Student: Which surface of the target does this binder cover?

Tutor: A methionine-rich patch of loops and short helices on azurin, a bacterial copper protein. The binder is a 63-residue minibinder that lays two helices across it. Every structure and outcome we discuss is computed, not measured.

Student: Here is the target sequence: MRKNAMYAVFAASIFLASCGGSNENSEAQSSTADTASSATLPEVSAETTSSPVSNTVELTADDTMKYNTTEIRVKAGEQVTLTLKNIGKMPKASMGHNFLLLGGGTDIEAFAMKAMVAKDTDYIPADLKSSIMANTKLLGPGESDTITFTVPAGTYEYICSFPGHYAAMRGNLIAE

And the starting binder, our template until a design outranks it: QKREKTIKLMAEELESYLLVIISMIEYLKKISGEEREYLMKPFMIKVNDFIKSLKKFIKYLKQ

Structure prediction before any mutation:
Amino acid sequence: MRKNAMYAVFAASIFLASCGGSNENSEAQSSTADTASSATLPEVSAETTSSPVSNTVELTADDTMKYNTTEIRVKAGEQVTLTLKNIGKMPKASMGHNFLLLGGGTDIEAFAMKAMVAKDTDYIPADLKSSIMANTKLLGPGESDTITFTVPAGTYEYICSFPGHYAAMRGNLIAE
Amino acid sequence: QKREKTIKLMAEELESYLLVIISMIEYLKKISGEEREYLMKPFMIKVNDFIKSLKKFIKYLKQ
């Protein structure tokens, strides 16, 4: 029953759309991805199995305590420009969001524990700054902050340090 | 000494959750309908996080 689950994933990944569309659209079909009868272009929307590499990053955070992605891929050694936007409506005191890129090997649980009592520094613990490779300000609703940074090749974790957010608001930045 | 420092940190953690929860309640009082319903989930997540921290604190005190 679970046999071939790997094939299903593989098929989706390689766009096994046998030429659906077959053919008909004006000869020079501008989009032939489909194949099967449905041209159910949905396959086009579900195409990404990994995030593309881009050193210009747009990240959002919302009132449901979610970033719009849990994986960021950048080119190592080149400047990254990251913009965080809080697209929520809740006040900063209730649902503030930031982005903290943490150094490799950081104990996230211990870091978050210290962060949540650092209200006076917007939940960026001053005594743990050496673990922070880059960070935005803490944002209230509708606010944005843009930061620039460079990292060596590696995988780094990022979190929101507002109290209680790190478990749901975390992801990997992969620099290669 | 280390135990007292740990108790203080855990108590401060609980206070941080409470301050956030109070702020969320003040916001929820100002809205209604579907918006309030959508925000009940993140609110309950914060309440549950507080409860987990409180249970951890009580367990630590019983050691």

Binder E4, in helix 1, has no steady target contact. How does E4K alter the predicted interaction?

Tutor: It leaves it about the same, so the template stays. The pose shifts, but K4 finds no lasting partner either, which probably explains why reversing the charge matters little.

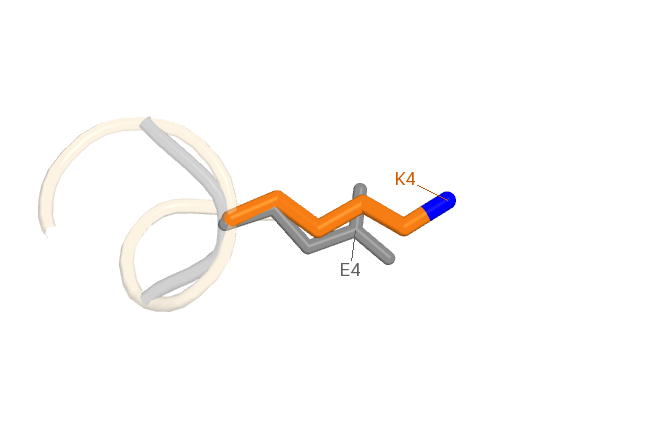
E4K, with the old side chain gray and the new one orange; target residues, blue in close-ups, are too distant to appear here. Here and below, any dashes link polar atoms that lie close in one sampled model; the text follows the consensus of the predictions, so the two can differ.

Student: Binder M24, in helix 1, rests against target M90 and S94, and its backbone hydrogen-bonds to S94. Is binding impaired by M24Q?

Tutor: Yes, it is predicted to be. No reliable pose emerges, but a polar amide may be a poor replacement for a greasy side chain beside target M90.

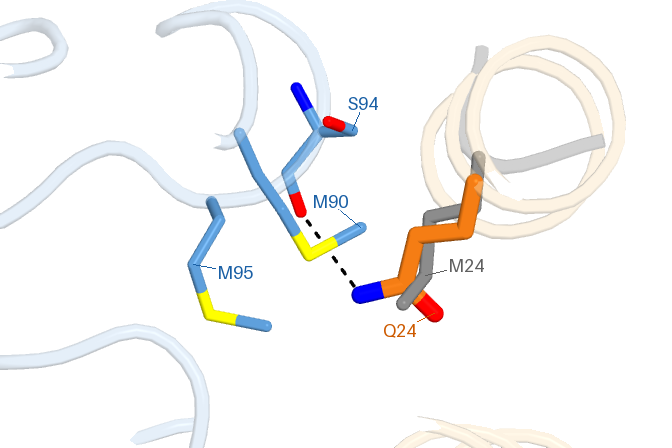
M24Q beside target M90, S94 and M95.

Student: Binder E13, in helix 1, leans on target M116. Does E13D make the binder stick better?

Tutor: No, predicted binding is worse, and the pose is uncertain. Aspartate keeps the charge but is one carbon shorter, so reach may matter here.

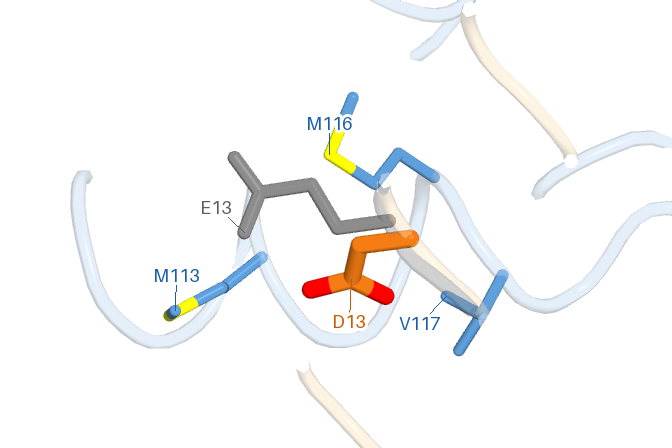
E13D near target M113, M116 and V117, overlaid on the template's pose.

Student: Binder E12, in helix 1, contacts target V117, while binder E35, in helix 2, grazes target K89. Should E12I with E35Q go into affinity maturation?

Tutor: No; the pair is predicted to undermine binding severely. There is no dependable pose to explain why, and neither substitution can be blamed individually.

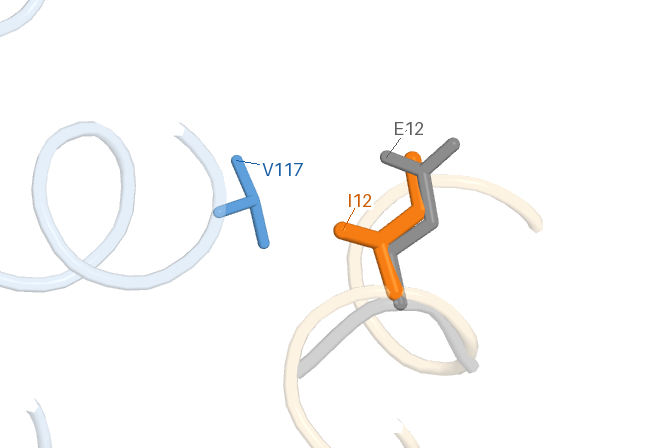
E12I next to target V117, overlaid on the template's pose.

Student: Binder L9, in helix 1, just brushes target V117, and binder L39, in helix 2, sits against target D63 and M90. How does the design with L9M and L39Q compare with the template?

Tutor: It is expected to bind far more weakly, and its placement is unresolved. Losing leucine's nonpolar contact with target M90 is a plausible cause, though L9M may contribute.

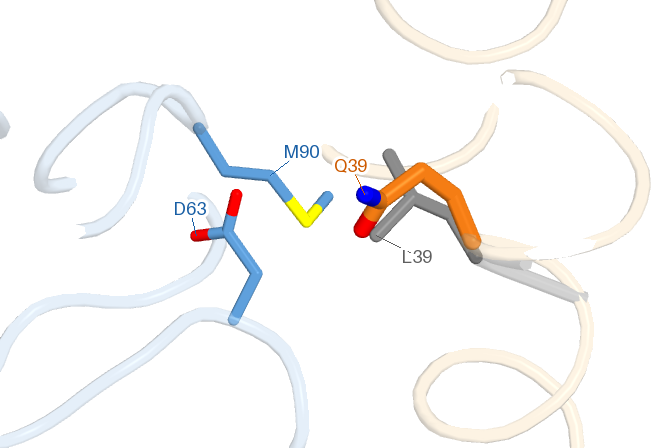
L39Q with target D63 and M90, overlaid on the template's pose.

Student: Binder I45, in helix 2, lies against target M65. Is binding preserved with I45D?

Tutor: No, the prediction is reduced binding, with no trustworthy pose. A carboxylate is costly to pull out of water, and methionine probably offers it little in return.

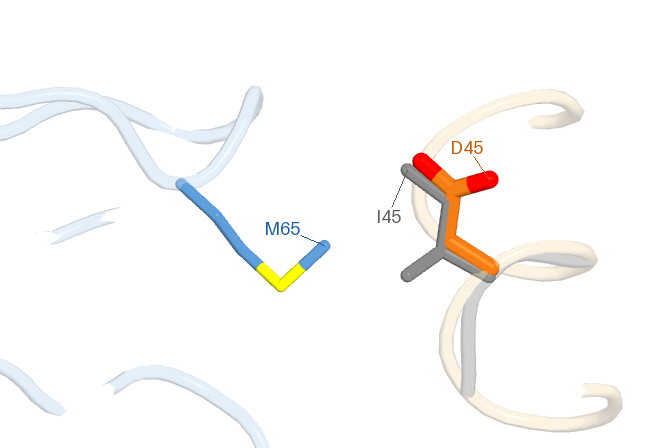
I45D beside target M65.

Student: In helix 1, binder E13 touches target M116, and binder V20 nestles against target F162 and P163. How does combining E13D with V20I alter the interaction?

Tutor: The computed interaction is diminished, and the new contacts are unclear. E13D already ranks worse alone, so this says little about isoleucine's extra carbon.

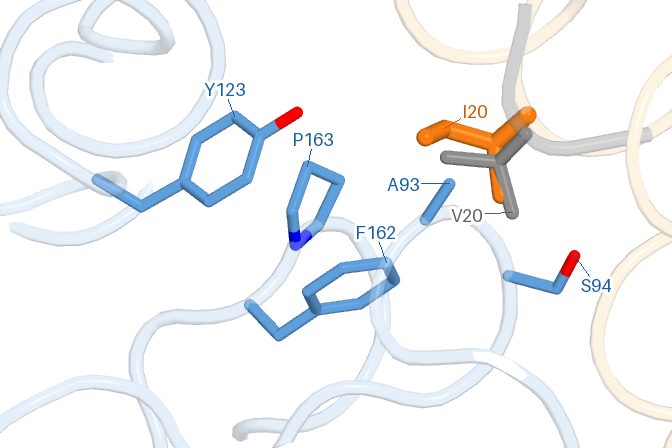
V20I among target A93, S94, Y123, F162 and P163.

Student: Binder D49, in helix 2, only skims target G164. Is binding impaired by D49L?

Tutor: Not at all; it is predicted to be greatly enhanced, and this design becomes the template. L49 settles onto target G164. The pose shifts, binder K46 gains contact with target M65, and binder Y17 leaves target G164. Glycine has no side chain, so its exposed backbone may offer a flat surface that leucine can cover without burying a charge.

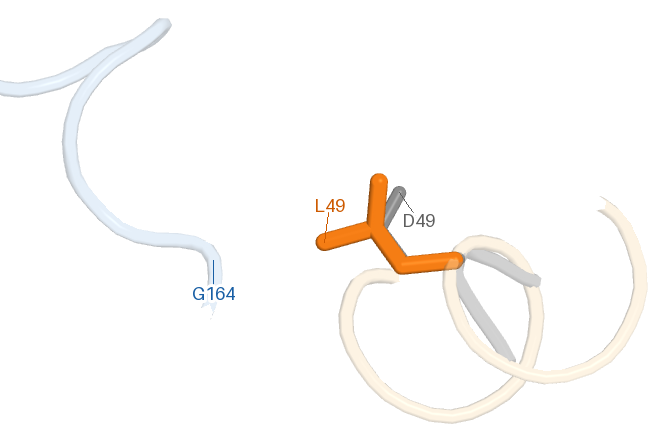
D49L beside target G164.

Student: Binder Y17, in helix 1, still touches target M116. Does Y17N make the binder stick better?

Tutor: No, modelled binding is far worse. The pose is unreliable, but a small amide probably cannot replace the broad ring that tyrosine offers methionine.

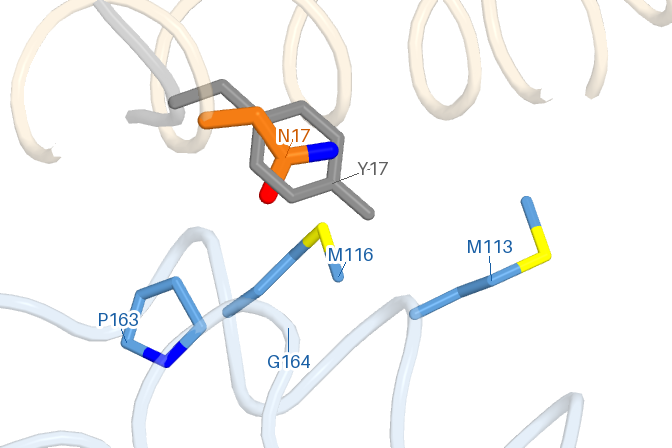
Y17N with target M113, M116, P163 and G164.

Student: Binder M24 contacts target M90 and S94, with a backbone hydrogen bond to the latter. Should M24F go into affinity maturation?

Tutor: It's optional; predicted binding seems unaffected, and the template keeps methionine. F24 meets target M90 and M95, while hydrogen bonds from binder positions 23 and 24 to target S94 are lost. New nonpolar contact may offset that loss. Alongside M24Q, this suggests the position needs hydrophobicity more than one exact shape.

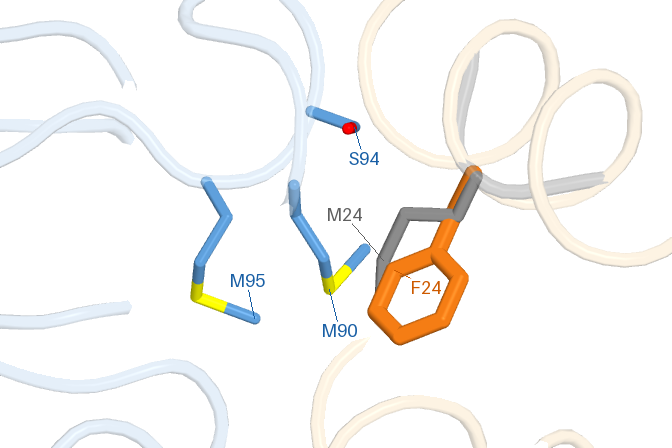
M24F with target M90, S94 and M95.

Student: Binder S16 and Y17, in helix 1, both touch target M116, and S16 hydrogen-bonds to its backbone. How does the design with S16T and Y17Q compare with the template?

Tutor: It is predicted to bind much more weakly. Both new residues still touch target M116, and T16 reaches target P163, but serine's hydrogen bond is gone. The pose shifts, and binder S23 and M24 each lose a hydrogen bond to target S94. Removing the ring could be responsible, as Y17N suggests, but so could threonine's added methyl.

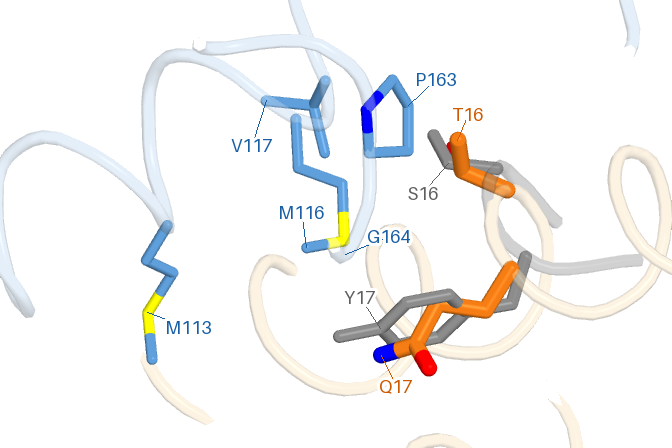
S16T and Y17Q with target M113, M116, V117, P163 and G164.

Student: Given binder S16's hydrogen bond to the backbone of target M116, is binding preserved with S16Y?

Tutor: No, computed binding is sharply reduced, and no pose is convincing. Tyrosine is probably too bulky where the helix runs so close to the target.

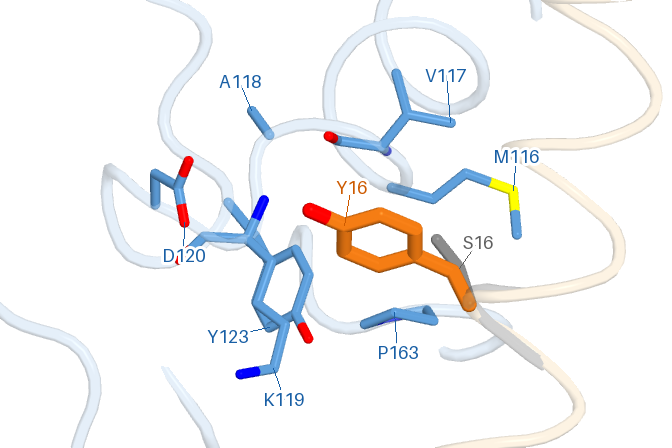
S16Y near target M116, V117, K119, Y123 and P163, overlaid on the template's pose.

Student: Binder I45 rests on target M65. How does I45R alter the interaction?

Tutor: The predicted interaction is greatly diminished. R45 still touches target M65, but the pose shifts and binder P42 loses its own contact with that methionine. Since aspartate also fares poorly, the site seems to disfavor either charge.

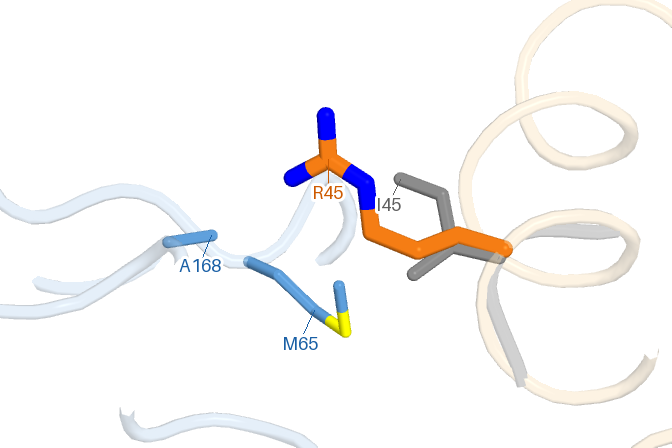
I45R with target M65 and A168.

Student: Binder K46, in helix 2, lies along target M65 and hydrogen-bonds to target H165. Is binding impaired by K46Q?

Tutor: No, it is predicted to be enhanced, so K46Q joins D49L in the template. In a shifted pose, Q46 trades those contacts for a hydrogen bond to the backbone of target P163. A neutral amide may suit this largely nonpolar patch better than a charge.

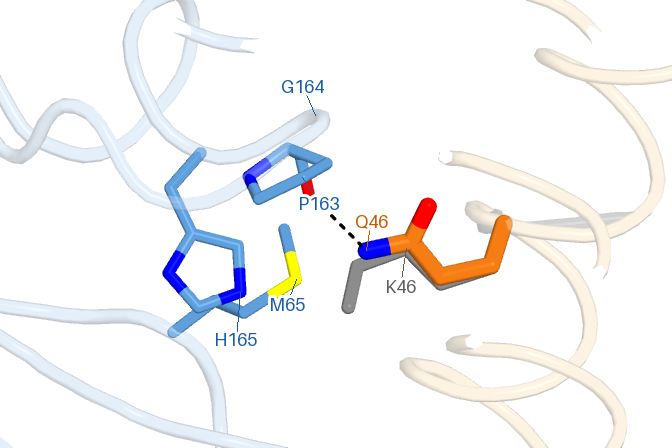
K46Q with target M65, P163, G164 and H165.

Student: In helix 1, binder E13 leans on target M116, and binder L19 scarcely reaches target K119. Do E13Q and L19E together make the binder stick better?

Tutor: Yes, they improve predicted binding, and both enter the template. Q13 touches target M116 and V117 and hydrogen-bonds to the backbone of target M113, while E19 forms a salt bridge with target K119. Glutamine keeps the length that aspartate lacks and adds a hydrogen-bond donor; glutamate complements lysine's charge. Either or both could account for the gain.

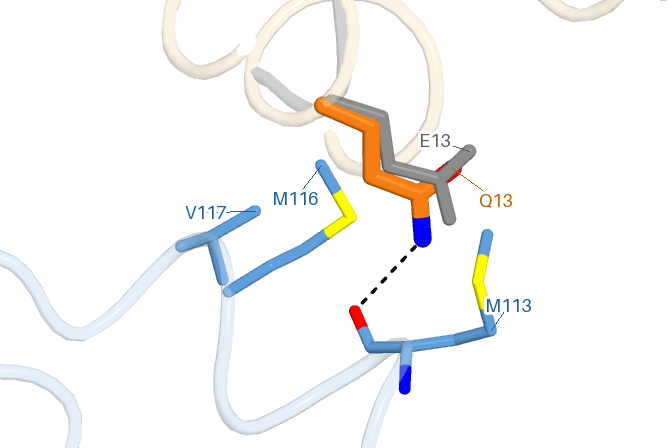
E13Q with target M113, M116 and V117.

Student: In this template, binder M24 retains its contacts with target M90 and S94. Should M24F go into affinity maturation here?

Tutor: Optional again; modelled binding hardly changes, and methionine stays. F24 meets target M90 and M95 at the cost of hydrogen bonds from binder positions 23 and 24 to target S94, apparently the same even trade.

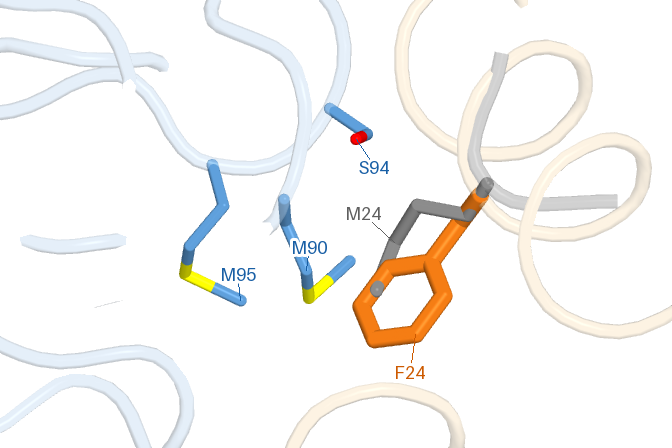
M24F beside target M90, S94 and M95.

Student: Binder I25, in helix 1, has no consistent target contact. How does the I25F design compare with the template?

Tutor: It is expected to bind about as well, so the template stands. F25 gains no steady contact, so the ring presumably adds little to the interface.

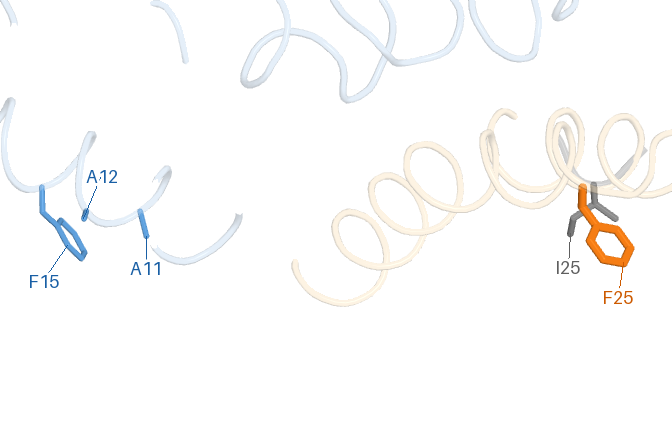
I25F with target A11, A12 and F15.

Student: And is binding preserved with I25V, at that same unengaged position?

Tutor: Yes, essentially preserved in the prediction, leaving the template unchanged. V25 has no stable partner either, and the position appears to tolerate both larger and smaller nonpolar side chains.

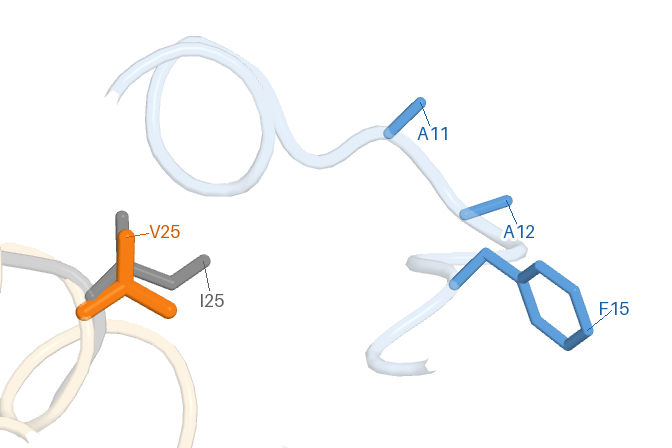
I25V with target A11, A12 and F15.

Student: Which design ranks best overall?

Tutor: The one carrying E13Q, L19E, K46Q and D49L. Its predicted binding is far better than the starting binder's, and its interface is modelled with confidence.

Its sequence is: QKREKTIKLMAEQLESYLEVIISMIEYLKKISGEEREYLMKPFMIQVNLFIKSLKKFIKYLKQ

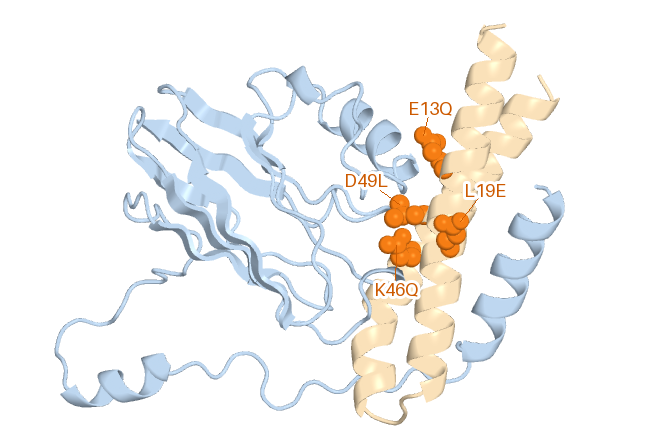
The whole final complex, with the target pale blue, the binder pale orange and the side chains that differ from the start as orange spheres.

Student: So what does this target want from a binder?

Tutor: The predictions favor nonpolar side chains against its methionines: binder Y17's ring on target M116, binder I45 on target M65, and methionine or phenylalanine at binder position 24 on target M90. Leucine at binder position 49, over target G164, gives the largest single predicted gain. Binder Y27 and L39 also flank target M90, and binder V20 covers target F162 and P163, though no design isolates their contributions.

Among polar residues, the predictions favor those with specific partners. Binder S16 is small and hydrogen-bonds to the backbone of target M116, binder S23 bonds to target S94, and binder Q46 to the backbone of target P163. Binder Q13 and E19, favored as a pair, engage the backbone of target M113 and the charge of target K119.

They disfavor charge at binder position 45, a polar amide at 24, shortening at 13, a bulky ring at 16 and loss of the ring at 17. E12I with E35Q and L9M with L39Q are also combinations to avoid. Binder positions 4 and 25, which lack steady target contacts, seem indifferent to the substitutions tried.